# Mutating a nanobody against dihydroneopterin aldolase

The target is dihydroneopterin aldolase from Betaproteobacteria.

Target sequence: MSVRMIARGIAVEMYVGIRDFEYQTPQTVIVNVEAEAALAYRPRDIGECLDYTRMCDFVHAWKDRPHTELVETLLFDVVEFCFADARVTRVDVEILKPTVIAQADAVGVGMRVTRADYQQLRVNRSAT

Starting nanobody, numbered sequentially along the chain: QVQLVESGGGLVQAGGSLRLSCAASGLDFEYWSLGWFRQAPGKEREFVAAITFVDGTEYADSVKGRFTISRDNSKNTQYLQMNSLKPEDTAVYYCAASGTSSIRRERDYGYWGQGTQVTVSS

Folding the sequences together gives this model.
């Protein structure tokens, strides 16, 4: 049995990007995330594992961050936050910047990460 | 406005211990990675220890086994317990906060304290 924590449309105003104007004006960043967990089926365990309120609070704390140059940093931060719970087996995350440009309503990046992928990511990031 | 304030520095004999504290105002540490850096006279500021927003810890090789980083989110404070101090640990120690899981480099940190002097006499 597995369950998914789902949080879509988490919005935060923050400074992000490498363009000159992006350093001057905050942008809305949208986070969509699902975290899948292999759970023993017990009501208390389910409630404690699937705390989407903490996910929202984590993203909202980004409003106080100094300028973030790469959106990919935000992807890795979400993945790290979710996999701190050892029961999480997979994370799907996307980070979007709504745009006022006529070419697109929003642009962004996403990742789909299993726990095996996450363990390899940690090995690669610590090999410096 | 964000302020980080270090305390607990001072003079100690080699082999002794000190505990540094860093309290924040204007920033909720719970969702932040926190670090300590140090700078000896005439040297570049170097990484000492960090604790990530999911409580993962990292240490510089020179302090592993002697120093322990921790935090108490209810007091919005982080700590550096420094044991078995050596004269080469003499430096100004800086508290820092990073919003991200990247924690090894100075540029990963957006907020810094003013520093506290630690002097280890032989």
């Amino acid at each position: 049995m597995s369950v998914r924590m789902i949080a879509r449309g988490i919005a935060v105003e923050m400074y992000v990007g490498i363009r000159d104007f992006e350093y001057q004006t905050p942008q809305t960043v949208i986070v969509n995330v699902e975290a899948e967990a292999a759970l023993a089926y017990r009501p208390r365990d389910i409630g404690e594992c699937l705390d989407y309120t903490r996910m929202c609070d984590f993203v909202h704390a980004w409003k106080d961050r100094p300028h973030t140059e790469l959106v990919e940093t935000l992807l890795f931060d979400v993945v790290e936050f979710c996999f701190a719970d050892a029961r999480v087996t997979r994370v799907d995350v996307e980070i979007l910047k709504p745009t006022v440009i006529a070419q697109a309503d929003a642009v962004g990046v996403g990742m789909r990460v299993t726990r095996a992928d996450y363990q390899q990511l940690r090995v690669n990031r610590s090999a410096t | 406005q964000v302020q980080l304030v270090e305390s607990g520095g001072g003079l100690v004999q080699a082999g002794g211990s000190l505990r540094l504290s860093c309290a924040a105002s204007g920033l909720d540490f719970e969702y932040w990675s926190l670090g300590w850096f140090r700078q000896a006279p005439g040297k570049e500021r170097e990484f000492v220890a960090a604790i990530t927003f999911v409580d993962g810890t990292e240490y510089a090789d020179s302090v592993k086994g002697r120093f322990t980083i921790s935090r108490d989110n209810s007091k919005n404070t982080q700590y550096l317990q420094m044991n078995s101090l050596k004269p080469e640990d003499t430096a100004v120690y800086y508290c820092a906060a990073s919003g991200t899981s990247s924690i090894r480099r100075e540029r990963d940190y957006g907020y810094w304290g003013q520093g506290t002097q630690v002097t280890v006499s032989s």

Every structure and binding outcome here comes from prediction, and none has been measured.

## 1. Mutant F53I

F53I changes the binder's Phe53, a CDR2 residue that packs against target Phe58, Asp77, Glu80 and Phe81. The mutant is predicted to bind far more loosely than the parent sequence, here the starting nanobody. No reliable complex emerges. Isoleucine is also hydrophobic, but its short, branched side chain probably cannot replace a flat ring beside the target's phenylalanines.

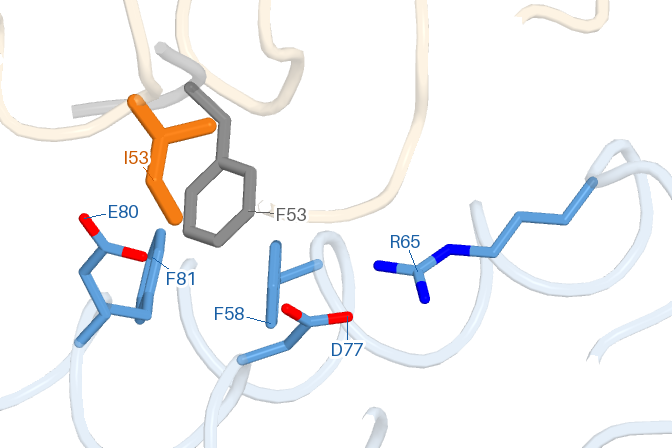
F53I is shown with target Phe58, Asp77, Glu80 and Phe81, with the old side chain in gray, the new one in orange and target residues in blue. Only one of the repeated predictions is pictured each time, with dashes for its possible hydrogen bonds; the text counts only contacts that most of the models share.

## 2. Mutant W32Y/D55G/S101G

In CDR1, Trp32 rests against target Asp64, Arg65 and Pro66, while Asp55 in CDR2 has no steady partner. Ser101 in CDR3 hydrogen-bonds to target Asp77 and Arg125. The prediction for W32Y/D55G/S101G is greatly reduced binding, with no trustworthy placement on the target. Losing the serine hydroxyl and loosening two loops with glycine may both contribute, but the mutations cannot be judged separately.

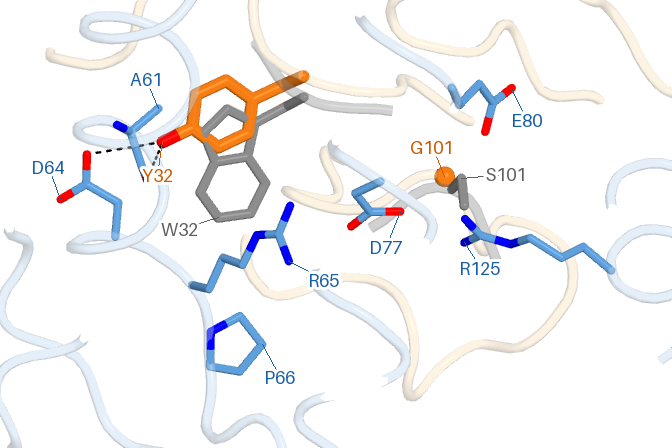
W32Y and S101G are shown with target Asp64, Arg65, Pro66, Asp77 and Arg125.

## 3. Mutant Y31F/V54I/G99R

The binder's Tyr31 (CDR1) packs on target Asp57, Phe58 and Ala61, and its Val54 (CDR2) on target Glu80, Phe81 and Ala84. The backbone of Gly99 (CDR3) hydrogen-bonds to target Arg65. Predicted binding with Y31F/V54I/G99R worsens sharply, and the binder's position becomes uncertain. Arg99 would add bulk and positive charge near a target arginine, although either of the more conservative mutations could share the cost.

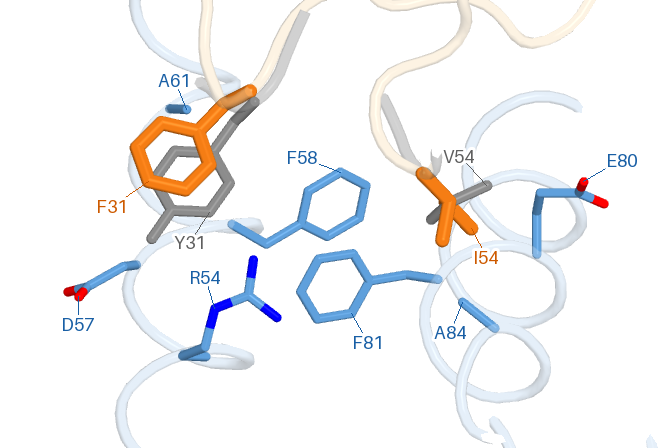
Y31F and V54I, laid onto the parent's pose, are shown with target Asp57, Phe58, Ala61, Glu80, Phe81 and Ala84.

## 4. Mutant Y111K

Tyr111 in CDR3 hydrogen-bonds to the backbone of target Asp64. The binder carrying Y111K is predicted to underperform the parent sequence by a wide margin. Lys111 makes no lasting contact, even though its charge complements aspartate. A rigid ring probably positions a hydrogen-bonding group here better than a flexible chain can.

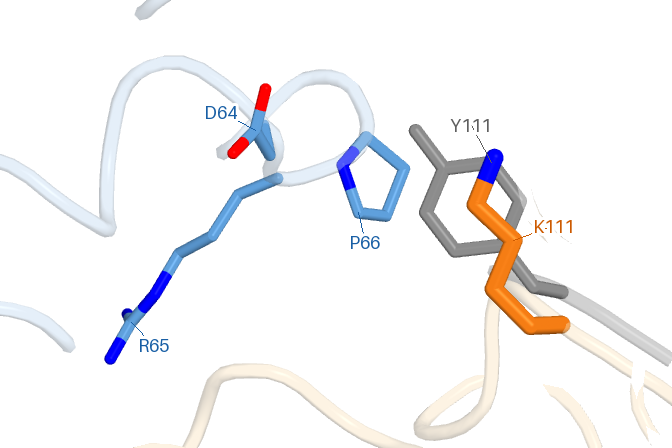
Y111K is shown with target Asp64, Arg65 and Pro66.

## 5. Mutant T100E

Thr100 in CDR3 packs against target Thr73. In the model, T100E binds about as tightly as the parent sequence. Glu100 keeps the contact with Thr73, and the binder's Tyr111 gains packing on target Pro66. The position appears to tolerate a longer, charged side chain, but without a clear gain the mutation is not carried forward.

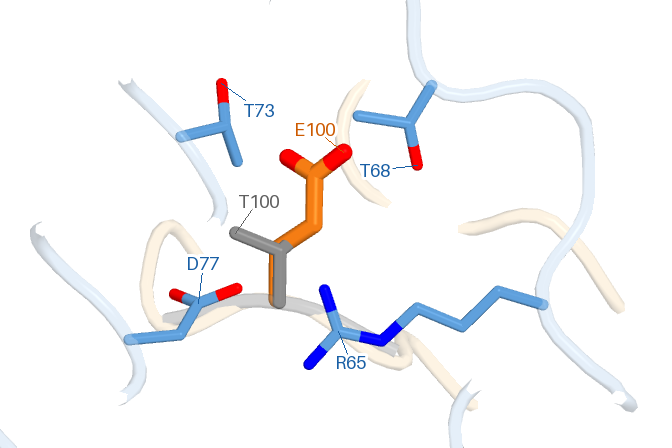
T100E is shown with target Arg65, Thr68, Thr73 and Asp77.

## 6. Mutant W32L/F53R/S102D

This mutant replaces Trp32, which lies on target Asp64 to Pro66, and Phe53, which meets target Phe58 and Phe81. It also replaces Ser102 in CDR3, a hydrogen-bond partner of target Arg125. The prediction for W32L/F53R/S102D is a steep loss of binding, and no convincing complex forms. Arg53 and Asp102 could in principle pair with nearby opposite charges, but any such benefit may be outweighed by removing two aromatic rings.

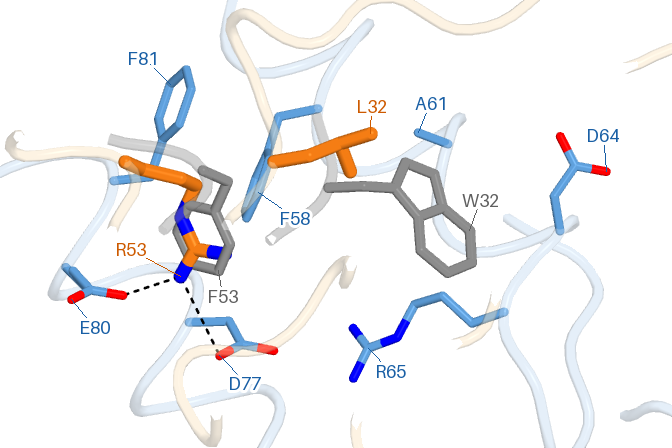
F53R and W32L are shown with target Phe58, Asp64, Arg65, Asp77, Glu80 and Phe81.

## 7. Mutant W32E/T100K/S101N

The binder's Trp32 contacts target Asp64 to Pro66, its Thr100 contacts target Thr73, and its Ser101 bonds to target Asp77 and Arg125. Predicted binding with W32E/T100K/S101N improves, and this mutant becomes the parent sequence.

Lys100 hydrogen-bonds to the backbone of target His67. Asn101 packs on target Thr73 and keeps a hydrogen bond to Asp77, though not to Arg125. The binder's Ser98 and Tyr111 now pack on target Asp64, and Tyr111 bonds to its side chain instead of its backbone. Meanwhile, binder Tyr31 loses contact with target Ala61, and binder Val54 with target Phe81.

Glu32 sits close to the like charge of target Asp64, which is normally unfavorable. The rearranged CDR3 contacts may more than compensate, but no single mutation can be credited.

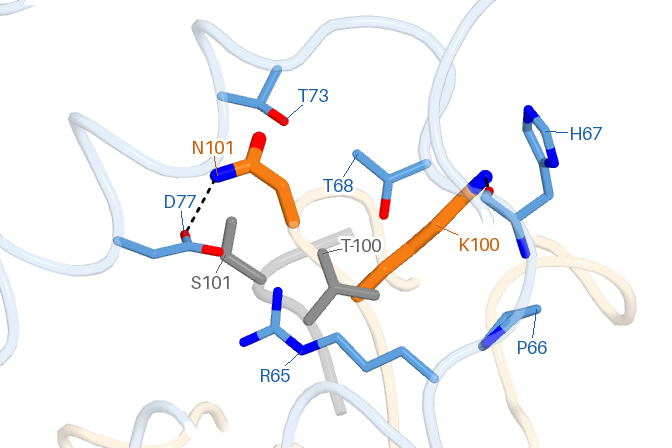
S101N and T100K, with the old binder laid onto the new pose, are shown with target His67, Thr73 and Asp77.

## 8. Mutant N101Y

The binder's Asn101 packs on target Thr73 and hydrogen-bonds to target Asp77. Carrying N101Y, the binder is predicted to fall far short of the parent sequence and has no well-defined pose. Tyrosine can donate a hydrogen bond, but its hydroxyl lies much farther from the backbone, so the side chain may be too long for this site.

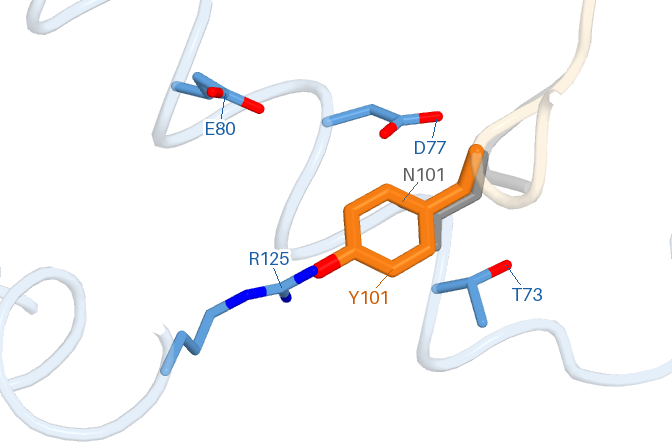
N101Y, laid onto the parent's pose, is shown with target Thr73, Asp77, Glu80 and Arg125.

## 9. Mutant G99Y/K100I/D108Y

All three mutations fall in CDR3. Gly99 bonded through its backbone to target Arg65 in the starting complex, Lys100 bonds to the backbone of target His67, and Asp108 only grazes target Pro66. G99Y/K100I/D108Y is expected to bind much more loosely than the parent sequence, and the model cannot place it reliably. Isoleucine cannot make the lysine's hydrogen bond, and a ring at position 99 may crowd the loop, though neither effect is isolated.

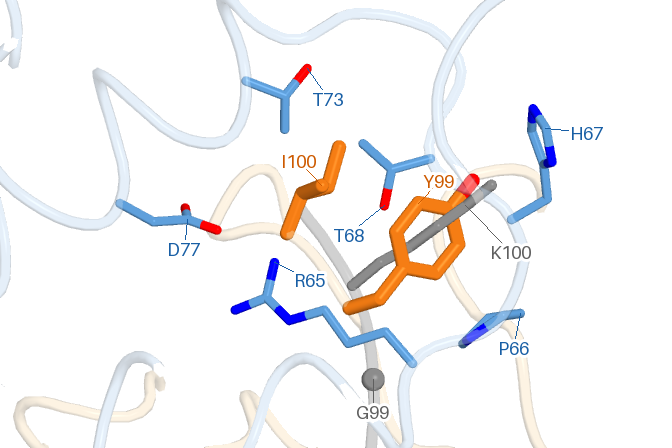
G99Y and K100I are shown with target Arg65, Pro66, His67 and Thr73.

## 10. Mutant F53Y

F53Y adds a hydroxyl to the binder ring that packs against target Phe58, Asp77, Glu80 and Phe81. The prediction is a large drop in binding, with no dependable complex. Aromatic character alone therefore seems insufficient. Taken with F53I, this suggests a snug site that suits phenylalanine's shape and has little room for a polar tip.

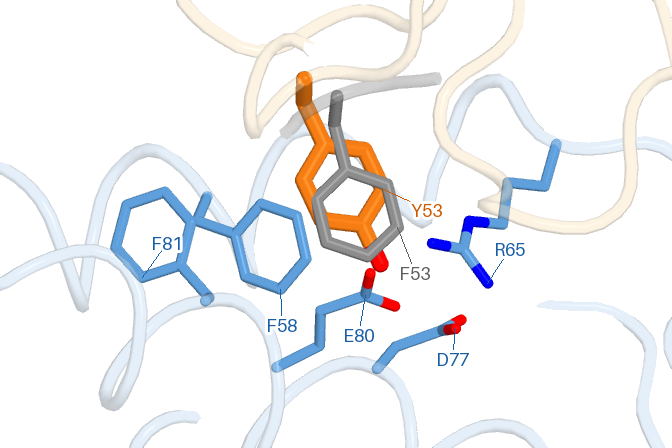
F53Y is shown with target Phe58, Asp77, Glu80 and Phe81.

## 11. Mutant N101H

N101H replaces the binder amide that touches target Thr73 and bonds to target Asp77. Computed binding with N101H improves, and the mutant becomes the parent sequence. His101 keeps the hydrogen bond and packs against target Thr73, Phe76 and Asp77. Its compact ring plausibly adds packing surface while holding a donor at about the reach of asparagine, which tyrosine cannot do.

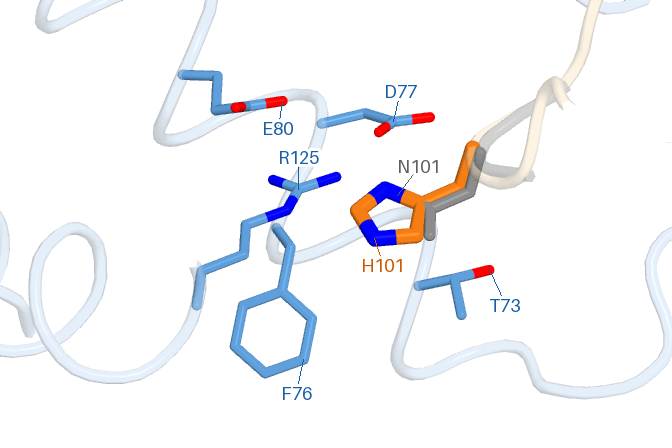
N101H is shown with target Thr73, Phe76 and Asp77.

## 12. Mutant Y31E/F53G/Y111E

In the parent sequence, Tyr31 packs on target Arg54, Asp57, Phe58 and Phe81. Phe53 shares those two phenylalanines, and Tyr111 packs on and bonds to target Asp64. The binder carrying Y31E/F53G/Y111E is predicted to trail the parent sequence by far, with no credible pose. Three rings disappear together, and both new glutamates would lie near target aspartates, so lost packing and repulsion may both contribute.

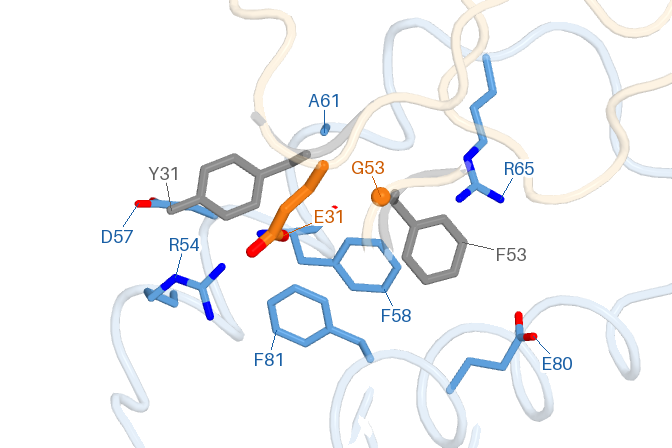
Y31E and F53G, laid onto the parent's pose, are shown with target Arg54, Asp57, Phe58, Glu80 and Phe81.

## 13. Mutant F53I/S98R/Y109K

Phe53 sits against target Phe58 and Phe81. In CDR3, Ser98 packs on target Asp64 and Tyr109 brushes target Pro66. F53I/S98R/Y109K is predicted to bind far less tightly than the parent sequence, and its placement is unresolved. F53I was costly by itself in the starting nanobody and may suffice to explain this result, which says little about the two added positive charges.

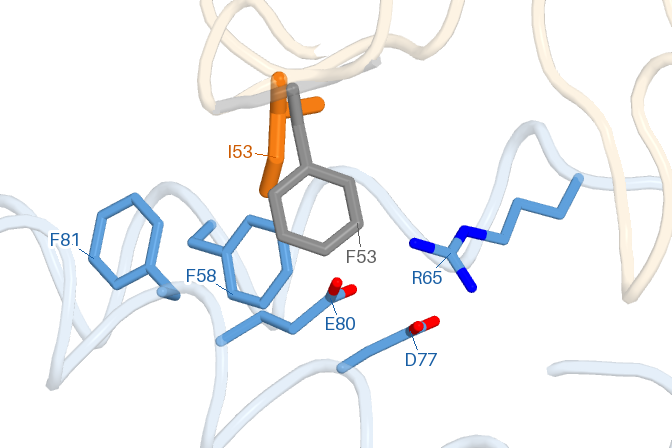
F53I, laid onto the parent's pose, is shown with target Phe58, Asp77, Glu80 and Phe81.

## 14. Mutant L27I/Y31K/G110A

Leu27 in CDR1 packs on target Asp64, and Tyr31 spans target Arg54, Asp57, Phe58 and Phe81. Gly110 in CDR3 lightly touches target Asp64 and Pro66. The prediction for L27I/Y31K/G110A is much weaker binding, without a settled complex. Y31K is the most drastic change, trading a ring for a positive charge near target Arg54, but the subtler mutations may also matter.

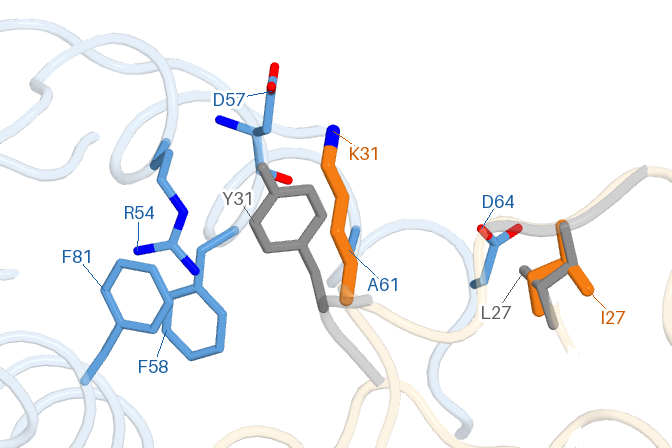
Y31K and L27I, laid onto the parent's pose, are shown with target Arg54, Asp57, Phe58, Asp64 and Phe81.

## 15. Mutant L27I/F53L/H101M

The binder's Leu27 touches target Asp64, its Phe53 meets target Phe58 and Phe81, and its His101 lies on target Thr73 and Phe76 while bonding to Asp77. Modelled binding with L27I/F53L/H101M worsens greatly, and no pose can be trusted. Leucine lacks the flat face of phenylalanine, and methionine cannot donate a side-chain hydrogen bond to Asp77, so hydrophobicity alone is probably inadequate.

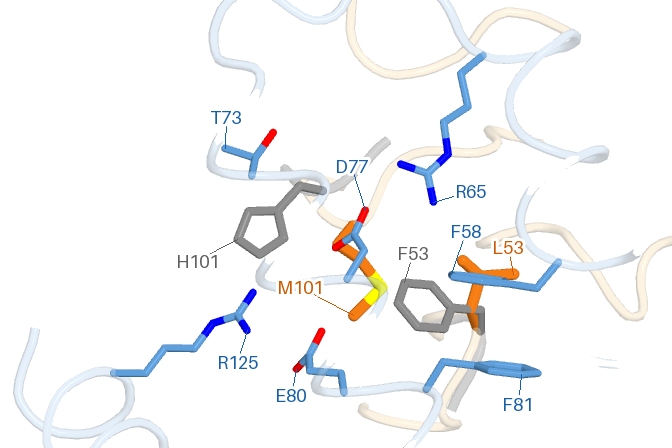
H101M and F53L, laid onto the parent's pose, are shown with target Phe58, Thr73, Asp77, Glu80 and Phe81.

## 16. Mutant Y31F/K100T/H101S

This mutant removes the hydroxyl from Tyr31, which packs on target Arg54, Asp57, Phe58 and Phe81. It also restores the starting residues in place of Lys100, bonded to target His67, and His101, seated on target Thr73, Phe76 and Asp77. The binder carrying Y31F/K100T/H101S is predicted to underperform the parent sequence substantially.

Phe31 keeps the tyrosine's packing and adds target Ala61. Thr100 and Ser101 bond to target Asp77, and starting contacts with target Arg65, Phe81 and Arg125 return. The binder's Leu27 and Ser98 leave target Asp64, as does the repelling Glu32. These contacts do not readily explain so large a loss, although giving up the Lys100 bond and His101 packing may contribute.

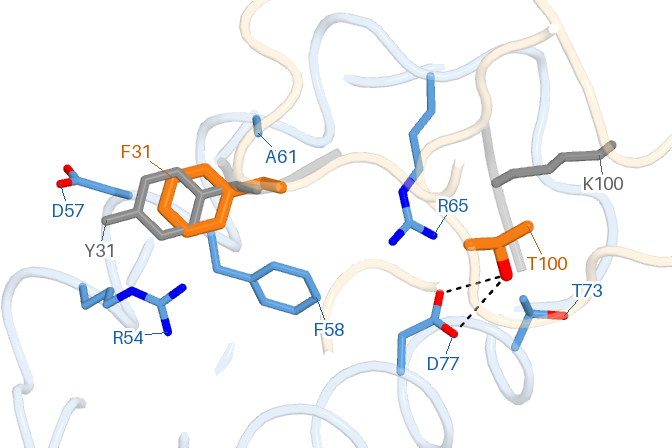
Y31F and K100T are shown with target Arg54, Asp57, Phe58, Ala61, Thr73 and Asp77.

## What the target wants from a binder

The best design is mutant 11, which carries W32E/T100K/S101H relative to the starting nanobody. It is predicted to bind far better than the start, with a confidently modelled interface.

Final sequence: QVQLVESGGGLVQAGGSLRLSCAASGLDFEYESLGWFRQAPGKEREFVAAITFVDGTEYADSVKGRFTISRDNSKNTQYLQMNSLKPEDTAVYYCAASGKHSIRRERDYGYWGQGTQVTVSS

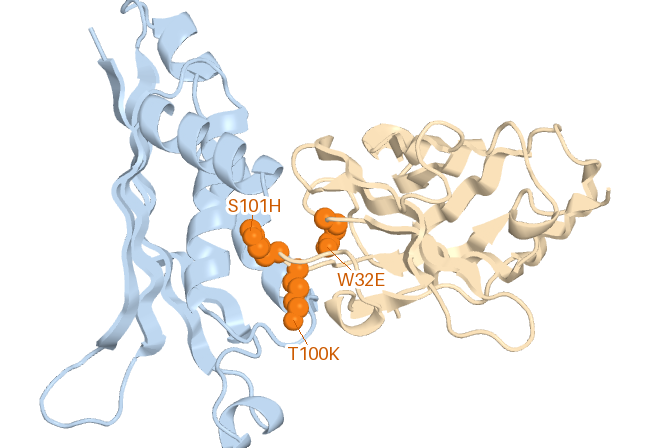
The final complex is shown with the target in pale blue, the binder in pale orange and the side chains that differ from the start as orange spheres.

The predictions favor aromatic packing on the target's helical surface around Phe58 and Phe81. At binder position 53 they favor phenylalanine specifically, since both isoleucine and tyrosine are costly alone. Tyr31 shares this surface, although its replacements appear only in combinations. On either side, binder Val54 packs on target Glu80 and Ala84, and binder Glu30 forms a salt bridge with target Arg54.

At position 101, the predictions favor a compact hydrogen-bond donor for target Asp77, with histidine the best tried. Position 100 seems more permissive, accepting glutamate without benefit and holding a lysine that reaches the target's His67 backbone in the best design. Around target Asp64, the predictions favor keeping Tyr111, supported by binder Leu27 and Ser98. Tryptophan at position 32 is dispensable in this setting, but Glu32 has no demonstrated merit of its own.

The changes to avoid, by these predictions, are replacing Phe53, placing tyrosine at 101 and trading Tyr111 for lysine. Bulky residues at 99 are also suspect, though never tested alone. Shape and well-placed hydrogen bonds appear to count for more on this target than simply matching its charges.